# Fitting a minibinder to a fungal dehydrogenase/isomerase domain

A phenylalanine sits on a loop of this target, where the starting minibinder gathers side chains from two helices around its ring. The target is a 3-beta hydroxysteroid dehydrogenase/isomerase domain-containing protein from Pucciniales, the rust fungi, and the binder is 94 residues long.

Target sequence: MSPKTVLVTGISGFVGSHVAKAFLDRDWIVVGTVRSAKKGDDLLRQPAFAKAAEEKRIRYVVVEDLVSSDFRPAMEGVDALAHTASPFHFDGKNFADYAEPAIKGTSNVLEAAKEFSQIKAVVVTSSFVAIVNREPPTQQAHRVYTEEDWLPIGYEEAEAQTNPGVWYCASKKFAEMKAWEIKESGASWSMATICPPMIFGPVIHTTALNSLNESSGQLYRLLSGQTNQGEIPETVFPACSDVCDVAEAHVEAIIQQSTGRFLVSSSEYDNQRVVDFIRERFPEASGRAPIGNPGKHYLREDIYQLDPKKAVNTFGLKIKTFDQVFGDTIQQYLEIEKASVAV

Starting binder: GDEEFLDAIYMLMDDFPDVEDFQQAFDEILEAAEDGDDEEAIELVEDLEDQVVDYFNENIDDDPDNFADVMLFFAIMDALERMLAILRRRLRRR

In silico complex, binder last:
Amino acid sequence: MSPKTVLVTGISGFVGSHVAKAFLDRDWIVVGTVRSAKKGDDLLRQPAFAKAAEEKRIRYVVVEDLVSSDFRPAMEGVDALAHTASPFHFDGKNFADYAEPAIKGTSNVLEAAKEFSQIKAVVVTSSFVAIVNREPPTQQAHRVYTEEDWLPIGYEEAEAQTNPGVWYCASKKFAEMKAWEIKESGASWSMATICPPMIFGPVIHTTALNSLNESSGQLYRLLSGQTNQGEIPETVFPACSDVCDVAEAHVEAIIQQSTGRFLVSSSEYDNQRVVDFIRERFPEASGRAPIGNPGKHYLREDIYQLDPKKAVNTFGLKIKTFDQVFGDTIQQYLEIEKASVAV
Amino acid sequence: GDEEFLDAIYMLMDDFPDVEDFQQAFDEILEAAEDGDDEEAIELVEDLEDQVVDYFNENIDDDPDNFADVMLFFAIMDALERMLAILRRRLRRR
Repeated sequence: MSPKTVLVTGISGFVGSHVAKAFLDRDWIVVGTVRSAKKGDDLLRQPAFAKAAEEKRIRYVVVEDLVSSDFRPAMEGVDALAHTASPFHFDGKNFADYAEPAIKGTSNVLEAAKEFSQIKAVVVTSSFVAIVNREPPTQQAHRVYTEEDWLPIGYEEAEAQTNPGVWYCASKKFAEMKAWEIKESGASWSMATICPPMIFGPVIHTTALNSLNESSGQLYRLLSGQTNQGEIPETVFPACSDVCDVAEAHVEAIIQQSTGRFLVSSSEYDNQRVVDFIRERFPEASGRAPIGNPGKHYLREDIYQLDPKKAVNTFGLKIKTFDQVFGDTIQQYLEIEKASVAV
Repeated sequence: GDEEFLDAIYMLMDDFPDVEDFQQAFDEILEAAEDGDDEEAIELVEDLEDQVVDYFNENIDDDPDNFADVMLFFAIMDALERMLAILRRRLRRR
């Protein structure tokens, strides 16, 4: 039986690279999209991909613009689609300048996929920000979120805001809603959306600490200072997931041909808890992890909770704990540091 | 006055990506403002805004895990707009 082929959009990024690797580990052939040949070549040279590239189990196609480029050539011979790419334009002045590219990027890819009857399953990366209310987490104690929930904001309400956090979250919501609109308009394939909160985990798309994606870089900067006397940055969202669990959910959604929304999450967290963990687990870094206010971090009952039961039961996920998420990631960053200073 | 402007610049220097061209832009803005050439300083800040937009559009992947990148961009642009407000106020008072 010939191996199946998956198209992964945005393969050179943090999430996209892990999704690609997870498909390779399940004996799929991977075709990825990248915005430039340089990004594609750099990815395929990474240790995680070099052997698969030599064996022709992974390749890339250049698609310069998620909104306007023609995806149909990339879909020839493809059995499944993992849409992880999410465009963002940094030159907008209002909500529509951000939301409309996100919506059009989703429709451009999914409408093209409707033209290919051999595509049997689609998975789309969405986000917990399309689910959660924008009120402070501490004002939502005892609230339990699932994939049944939607961020309660309309397009006109978001358009009236000037807060870019609102614009980002609303754009994610409306892009996912567009995906469902296209699915419901008569698509023949299954479609799952994977909705993680903040995503952490070891990187495989780069081998350099100065080339980390920003969320990974922010985590690394909790231990990269000269002293432990610095301030602890504000926690962006106090809930996390592991990129490996997110990637496994994408693979299982395709293999099982699952339809529906799936929340994938690990634990509540905040940066105080993370720096406490660094000092306790990695004593060699304790002089560089801010002390802050030890032990004064969010408890499970202080904020909203996320319930990933549907994804766990449907996909058979073994969700990493807080200690595993941050332990594995920090261990990798320290190993990279040691390698860069070796003589 | 000028303390507010200097505070904004130093906050930006701490938060900005370590890109040599941005450091040079900050130095030029400071020099023009210290020399009292507020019209030149305004133009230099506006040029830096364009450079920041280009940097982010060229260097940020289409990865779905980009909330942190987006928030950083807006924080930088907000700080630059505050600097412009200060410089424009100084220019009108002269």

That phenylalanine is the target's F90. The binder meets the site mainly with helix 3, helix 4 and the acidic loop between them, residues 61 to 66. Every structure and binding outcome here is computed, with no experimental measurement. Each trial makes several replacements in the reference, the best design so far.

## Trial 1: F26→L + D62→G + D63→E

Predicted binding is about unchanged. In the binder's loop, glycine 62 gives up a salt bridge to the target's R35 but keeps a backbone hydrogen bond with S86, which needs no side chain. E63 still bonds to the backbone of target F14 and V15. Position 26, in helix 2, has no steady contact either way. The starting design remains the reference.

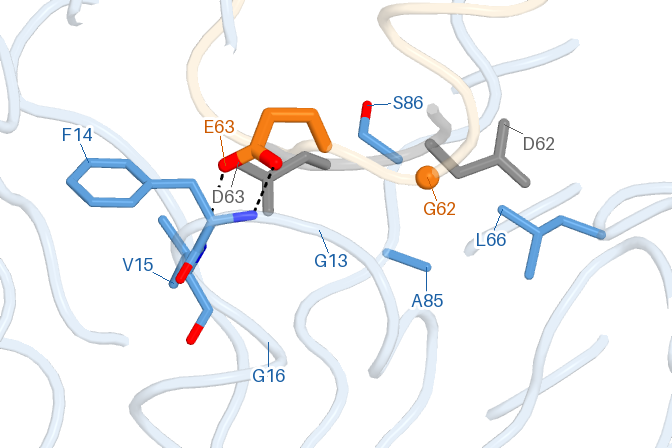
D63→E and D62→G near target F14, V15 and S86, with old side chains gray, new ones orange and target residues blue. Throughout, dashed lines are the polar contacts of just the one model drawn; the text goes by what most predictions agree on, which may be fewer bonds.

## Trial 2: M11→N + V45→I + N59→K

This design is predicted to bind more tightly. N59, in helix 3, only grazes the target's K39, whereas lysine there forms a salt bridge with target E214. Positions 11 and 45 make no steady contact, so the new charge pair is the likeliest explanation, though it is not tested alone. All three replacements enter the reference.

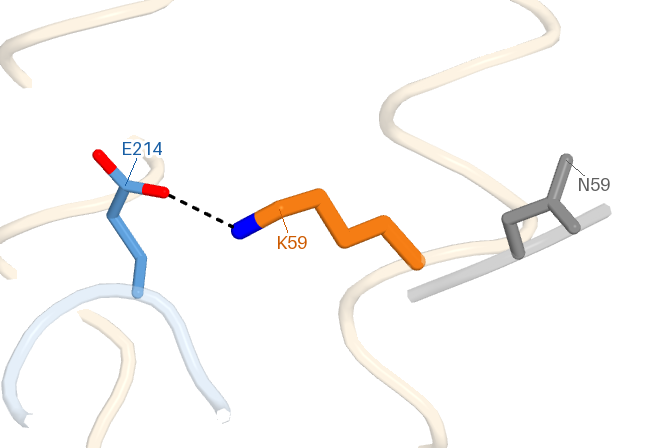
N59→K beside target E214.

## Trial 3: I60→Y + D61→G + P64→V

The model predicts much weaker binding. Glycine 61 loses the aspartate's salt bridge to target K39 and hydrogen bond to S12. Y60 keeps hold of target F90 but leaves F88 and bonds to E214, while K59's bridge to that glutamate disappears. V64 retains the proline's contacts. The lost charge pairs may be the cost, and the reference stands.

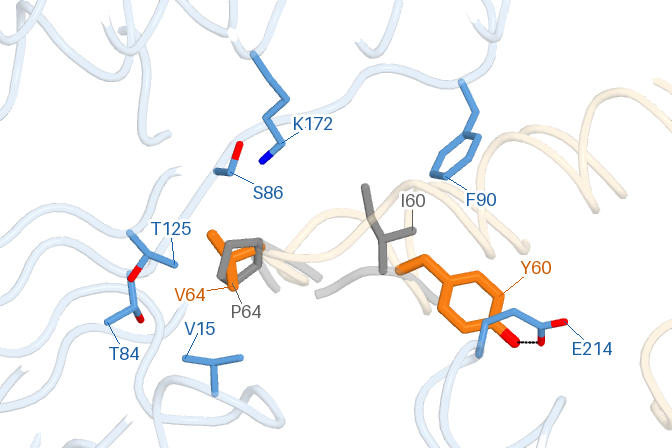
P64→V and I60→Y among target V15, T84, F90, K172 and E214.

## Trial 4: K59→E + I60→Y + L72→V

Here the binder is expected to bind more weakly. Reversing the charge at 59 removes the salt bridge to target E214, supporting the idea that the lysine helps. Y60 also lets go of target F88, while V72 in helix 4 rests against E214 as leucine does. None is kept.

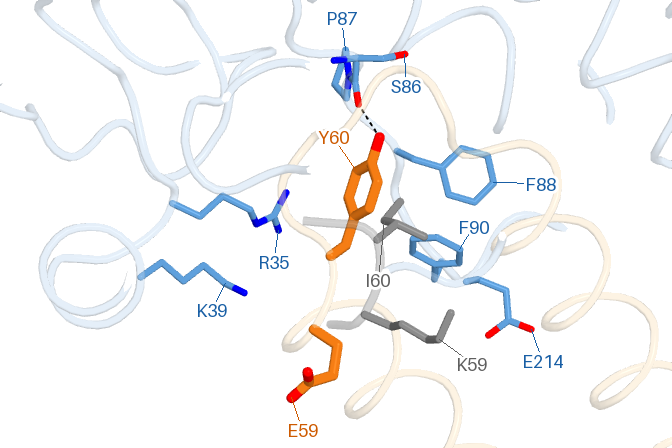
I60→Y and K59→E with target F88, F90 and E214.

## Trial 5: P17→H + V53→I + I60→Q

These replacements leave predicted binding roughly where it is. Q60 trades greasy contact with the target's F88 and F90 for hydrogen bonds to K39 and the F88 backbone, perhaps an even exchange. I53 touches target D91 but no longer F90, and H17 loses the proline's contact with R221. The reference is unchanged.

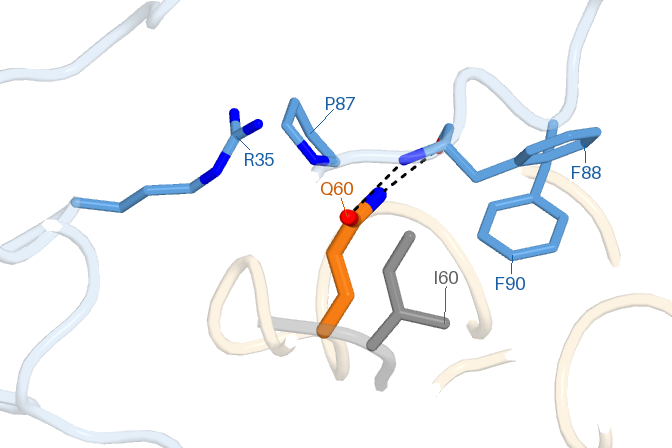
I60→Q near target R35, P87, F88 and F90.

## Trial 6: V53→T + D61→G + D62→G

Weaker binding is predicted. The two glycines remove the loop's salt bridges to target K39 and R35, and the more polar T53 only brushes F90. Since D62→G is tolerated in trial 1, suspicion falls on the other replacements, or on losing both acids together. The set is dropped.

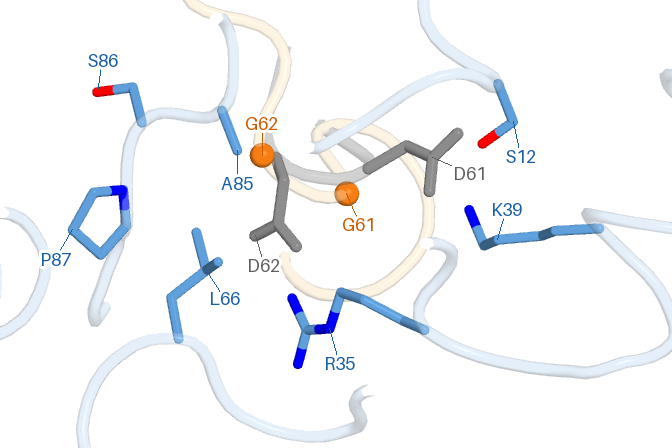
D62→G and D61→G near target R35, K39 and S86.

## Trial 7: D62→N + A68→E + D69→L

The variant is predicted to bind far more weakly, and its pose shifts. Neutral N62 leaves target R35 and S86 for the backbone of F14. In helix 4, E68 reaches target M198 and V236, where alanine lies against E214 and S215; the larger side chain may not fit the old spot. L69 removes a like charge beside E214, but any benefit is hidden. Nothing carries forward.

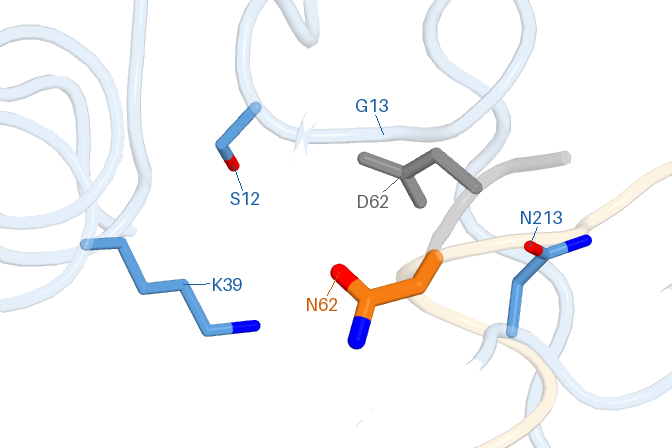
D62→N near target G13, K39 and N213, with the old binder overlaid on the new pose.

## Trial 8: D63→E + F67→D + F73→H

Computed binding weakens sharply. At the start of helix 4, D67 exchanges the ring's contacts with target V236 and F237 for hydrogen bonds to S127 and Y168. H73 offers target F90 a more polar partner, and E63 loses the bond to V15. The binder's D61 also parts from K39. With no single cause isolated, the reference stays.

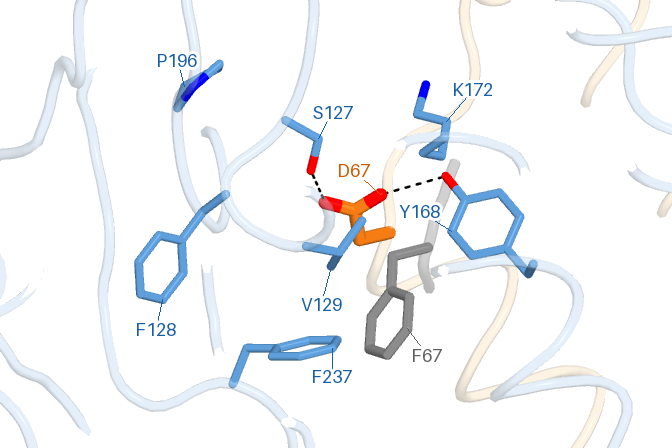
F67→D among target S127, V129, Y168, K172 and F237.

## Trial 9: I60→E + D65→G + F74→Y

This combination is expected to bind much more weakly, in a shifted pose. E60 pairs with the target's K39 but abandons F88 and F90. Glycine 65 loses the aspartate's hold on target I199 and S215, and Y74 leaves Y98 and bonds to the G92 backbone. The new polar contacts apparently cannot make up for the lost ones, so all three are discarded.

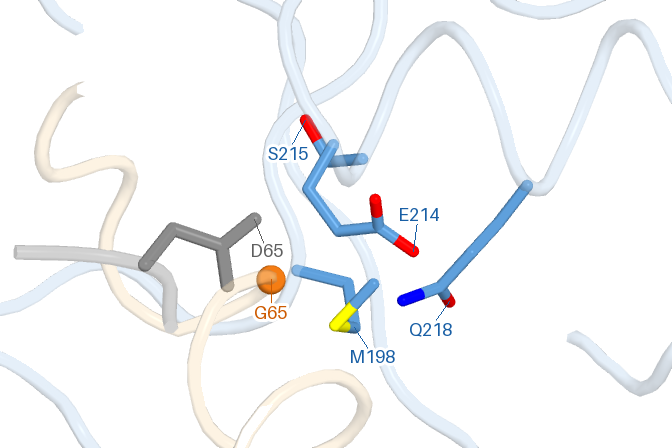
D65→G near target E214, S215 and Q218, with the old binder overlaid on the new pose.

## Trial 10: D61→R + D65→E + F74→I

The prediction is for far weaker binding, in a different pose. R61 finds no steady partner, plausibly because target K39 and R35 repel it. E65 moves from target I199 and S215 to G10, and I74 leaves Y98 and P164 for Y168, C169 and F237. The reference holds.

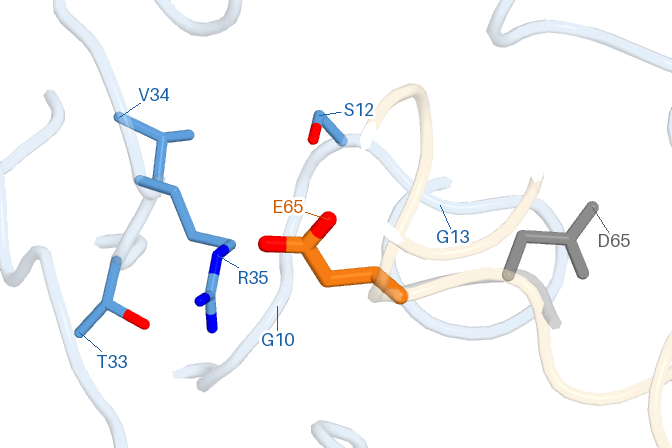
D65→E near target G10, G13 and R35, with the old binder overlaid on the new pose.

## Trial 11: K59→P + D63→G + V70→I

Predicted binding is much weaker, and the model cannot place the binder reliably. Proline cannot make K59's salt bridge and may distort helix 3. The other replacements alter residues that meet target F14 and V15 (D63) and F88, F90 and Y168 (V70). Without a trustworthy pose these remain guesses, and none is retained.

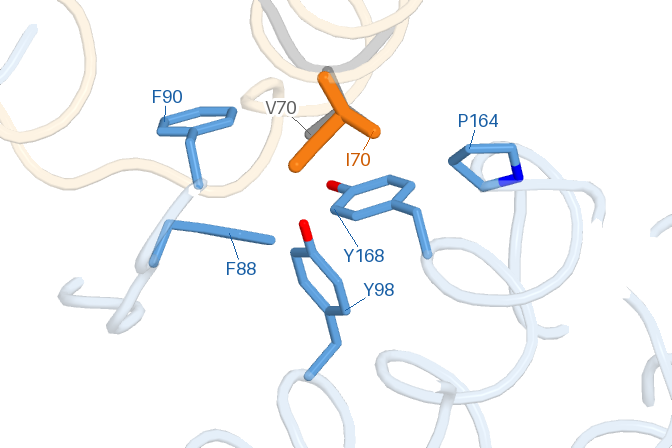
V70→I among target F88, F90 and Y168.

## Trial 12: D62→G + P64→V + F67→D

Together these are predicted to bind more tightly. The pose shifts, and the loop lies differently: G62 makes a backbone hydrogen bond with target F88, while V64 leaves V15 and T84 to pair with the S86 backbone and lean on F88. Unlike proline, valine has a backbone NH to donate. D67 bonds to target S127 and Y168 as in trial 8, but now also forms a salt bridge with K172.

Each replacement has already appeared in a neutral or losing set, so they may depend on one another. All three join the reference.

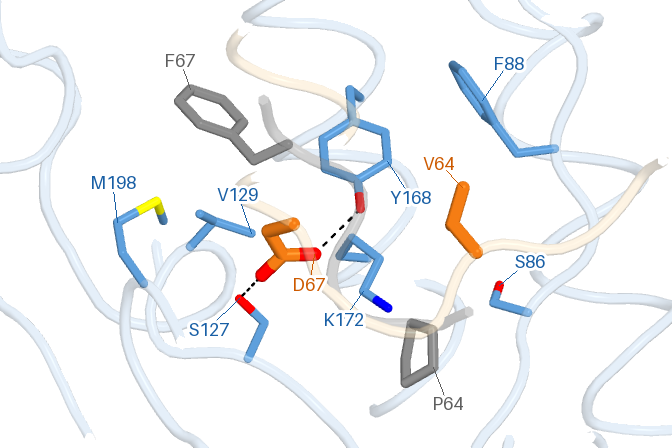
F67→D and P64→V with target S86, F88, S127, Y168 and K172.

## Trial 13: I60→Y + M71→F + L72→V

The model favors tighter binding. Y60 spans the target's F90 and E214, bonding to the latter's backbone. F71 takes over methionine's contacts with target Y168 and F237, where a ring may suit its aromatic neighbors. V72 adds S215 and Q218 to its contact with E214. I60→Y and L72→V both feature in trial 4's loss, but here K59 is intact and the loop is remodeled. This becomes the reference.

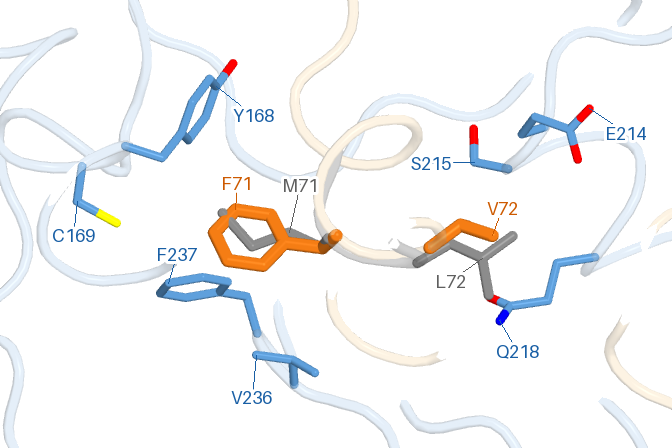
M71→F and L72→V with target Y168, F237, E214, S215 and Q218.

## Trial 14: I9→L + D61→G + D63→G

Little changes in predicted binding. Glycine 61 loses a salt bridge to target R35, and glycine 63 a hydrogen bond to the S86 backbone, while position 9 in helix 1 has no steady contact. The binder's D65, N66 and D67 pick up contacts that may compensate. D61 thus looks dispensable in this pose, though the reference is not replaced.

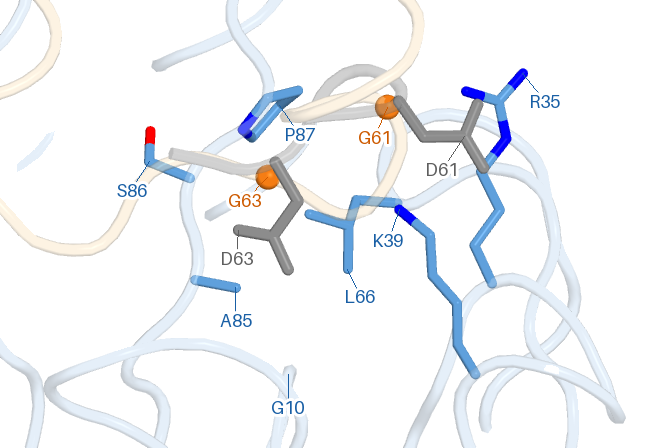
D63→G and D61→G near target R35, K39, A85 and S86.

## The final design

The best design comes from trial 13 and carries M11→N + V45→I + N59→K + I60→Y + D62→G + P64→V + F67→D + M71→F + L72→V. It is predicted to bind far more tightly than the start, with a confidently modeled interface.

Final binder: GDEEFLDAIYNLMDDFPDVEDFQQAFDEILEAAEDGDDEEAIELIEDLEDQVVDYFNEKYDGDVDNDADVFVFFAIMDALERMLAILRRRLRRR

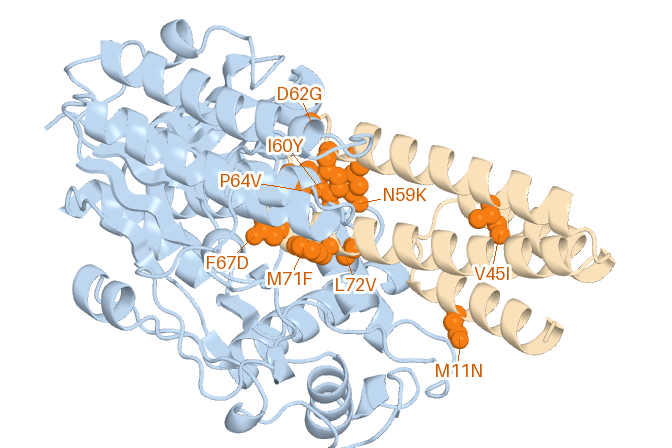
The final complex, with the target pale blue, the binder pale orange and side chains that differ from the start as orange spheres.

## What this target wants

The predictions favor hydrophobic cover for the target's aromatic residues. Binder V53, F56, Y60 and F73 surround F90; V64 and V70 meet F88; and F71 and F74 lie against Y168, reaching F237 and Y98 respectively.

They also favor complementary charges: lysine at binder position 59 for the target's E214, and aspartate at 67 for K172. That aspartate pays off only alongside glycine at 62 and valine at 64, whose backbones pair with target F88 and S86.

The replacements to avoid, though seen only in combinations, are glutamate or proline at 59, arginine at 61, glutamate at 60 or 68, and substitutes for D65, F73 or F74. Above all, the predictions favor judging a replacement within its pose, since the same side chain can appear in both a losing design and a winning one.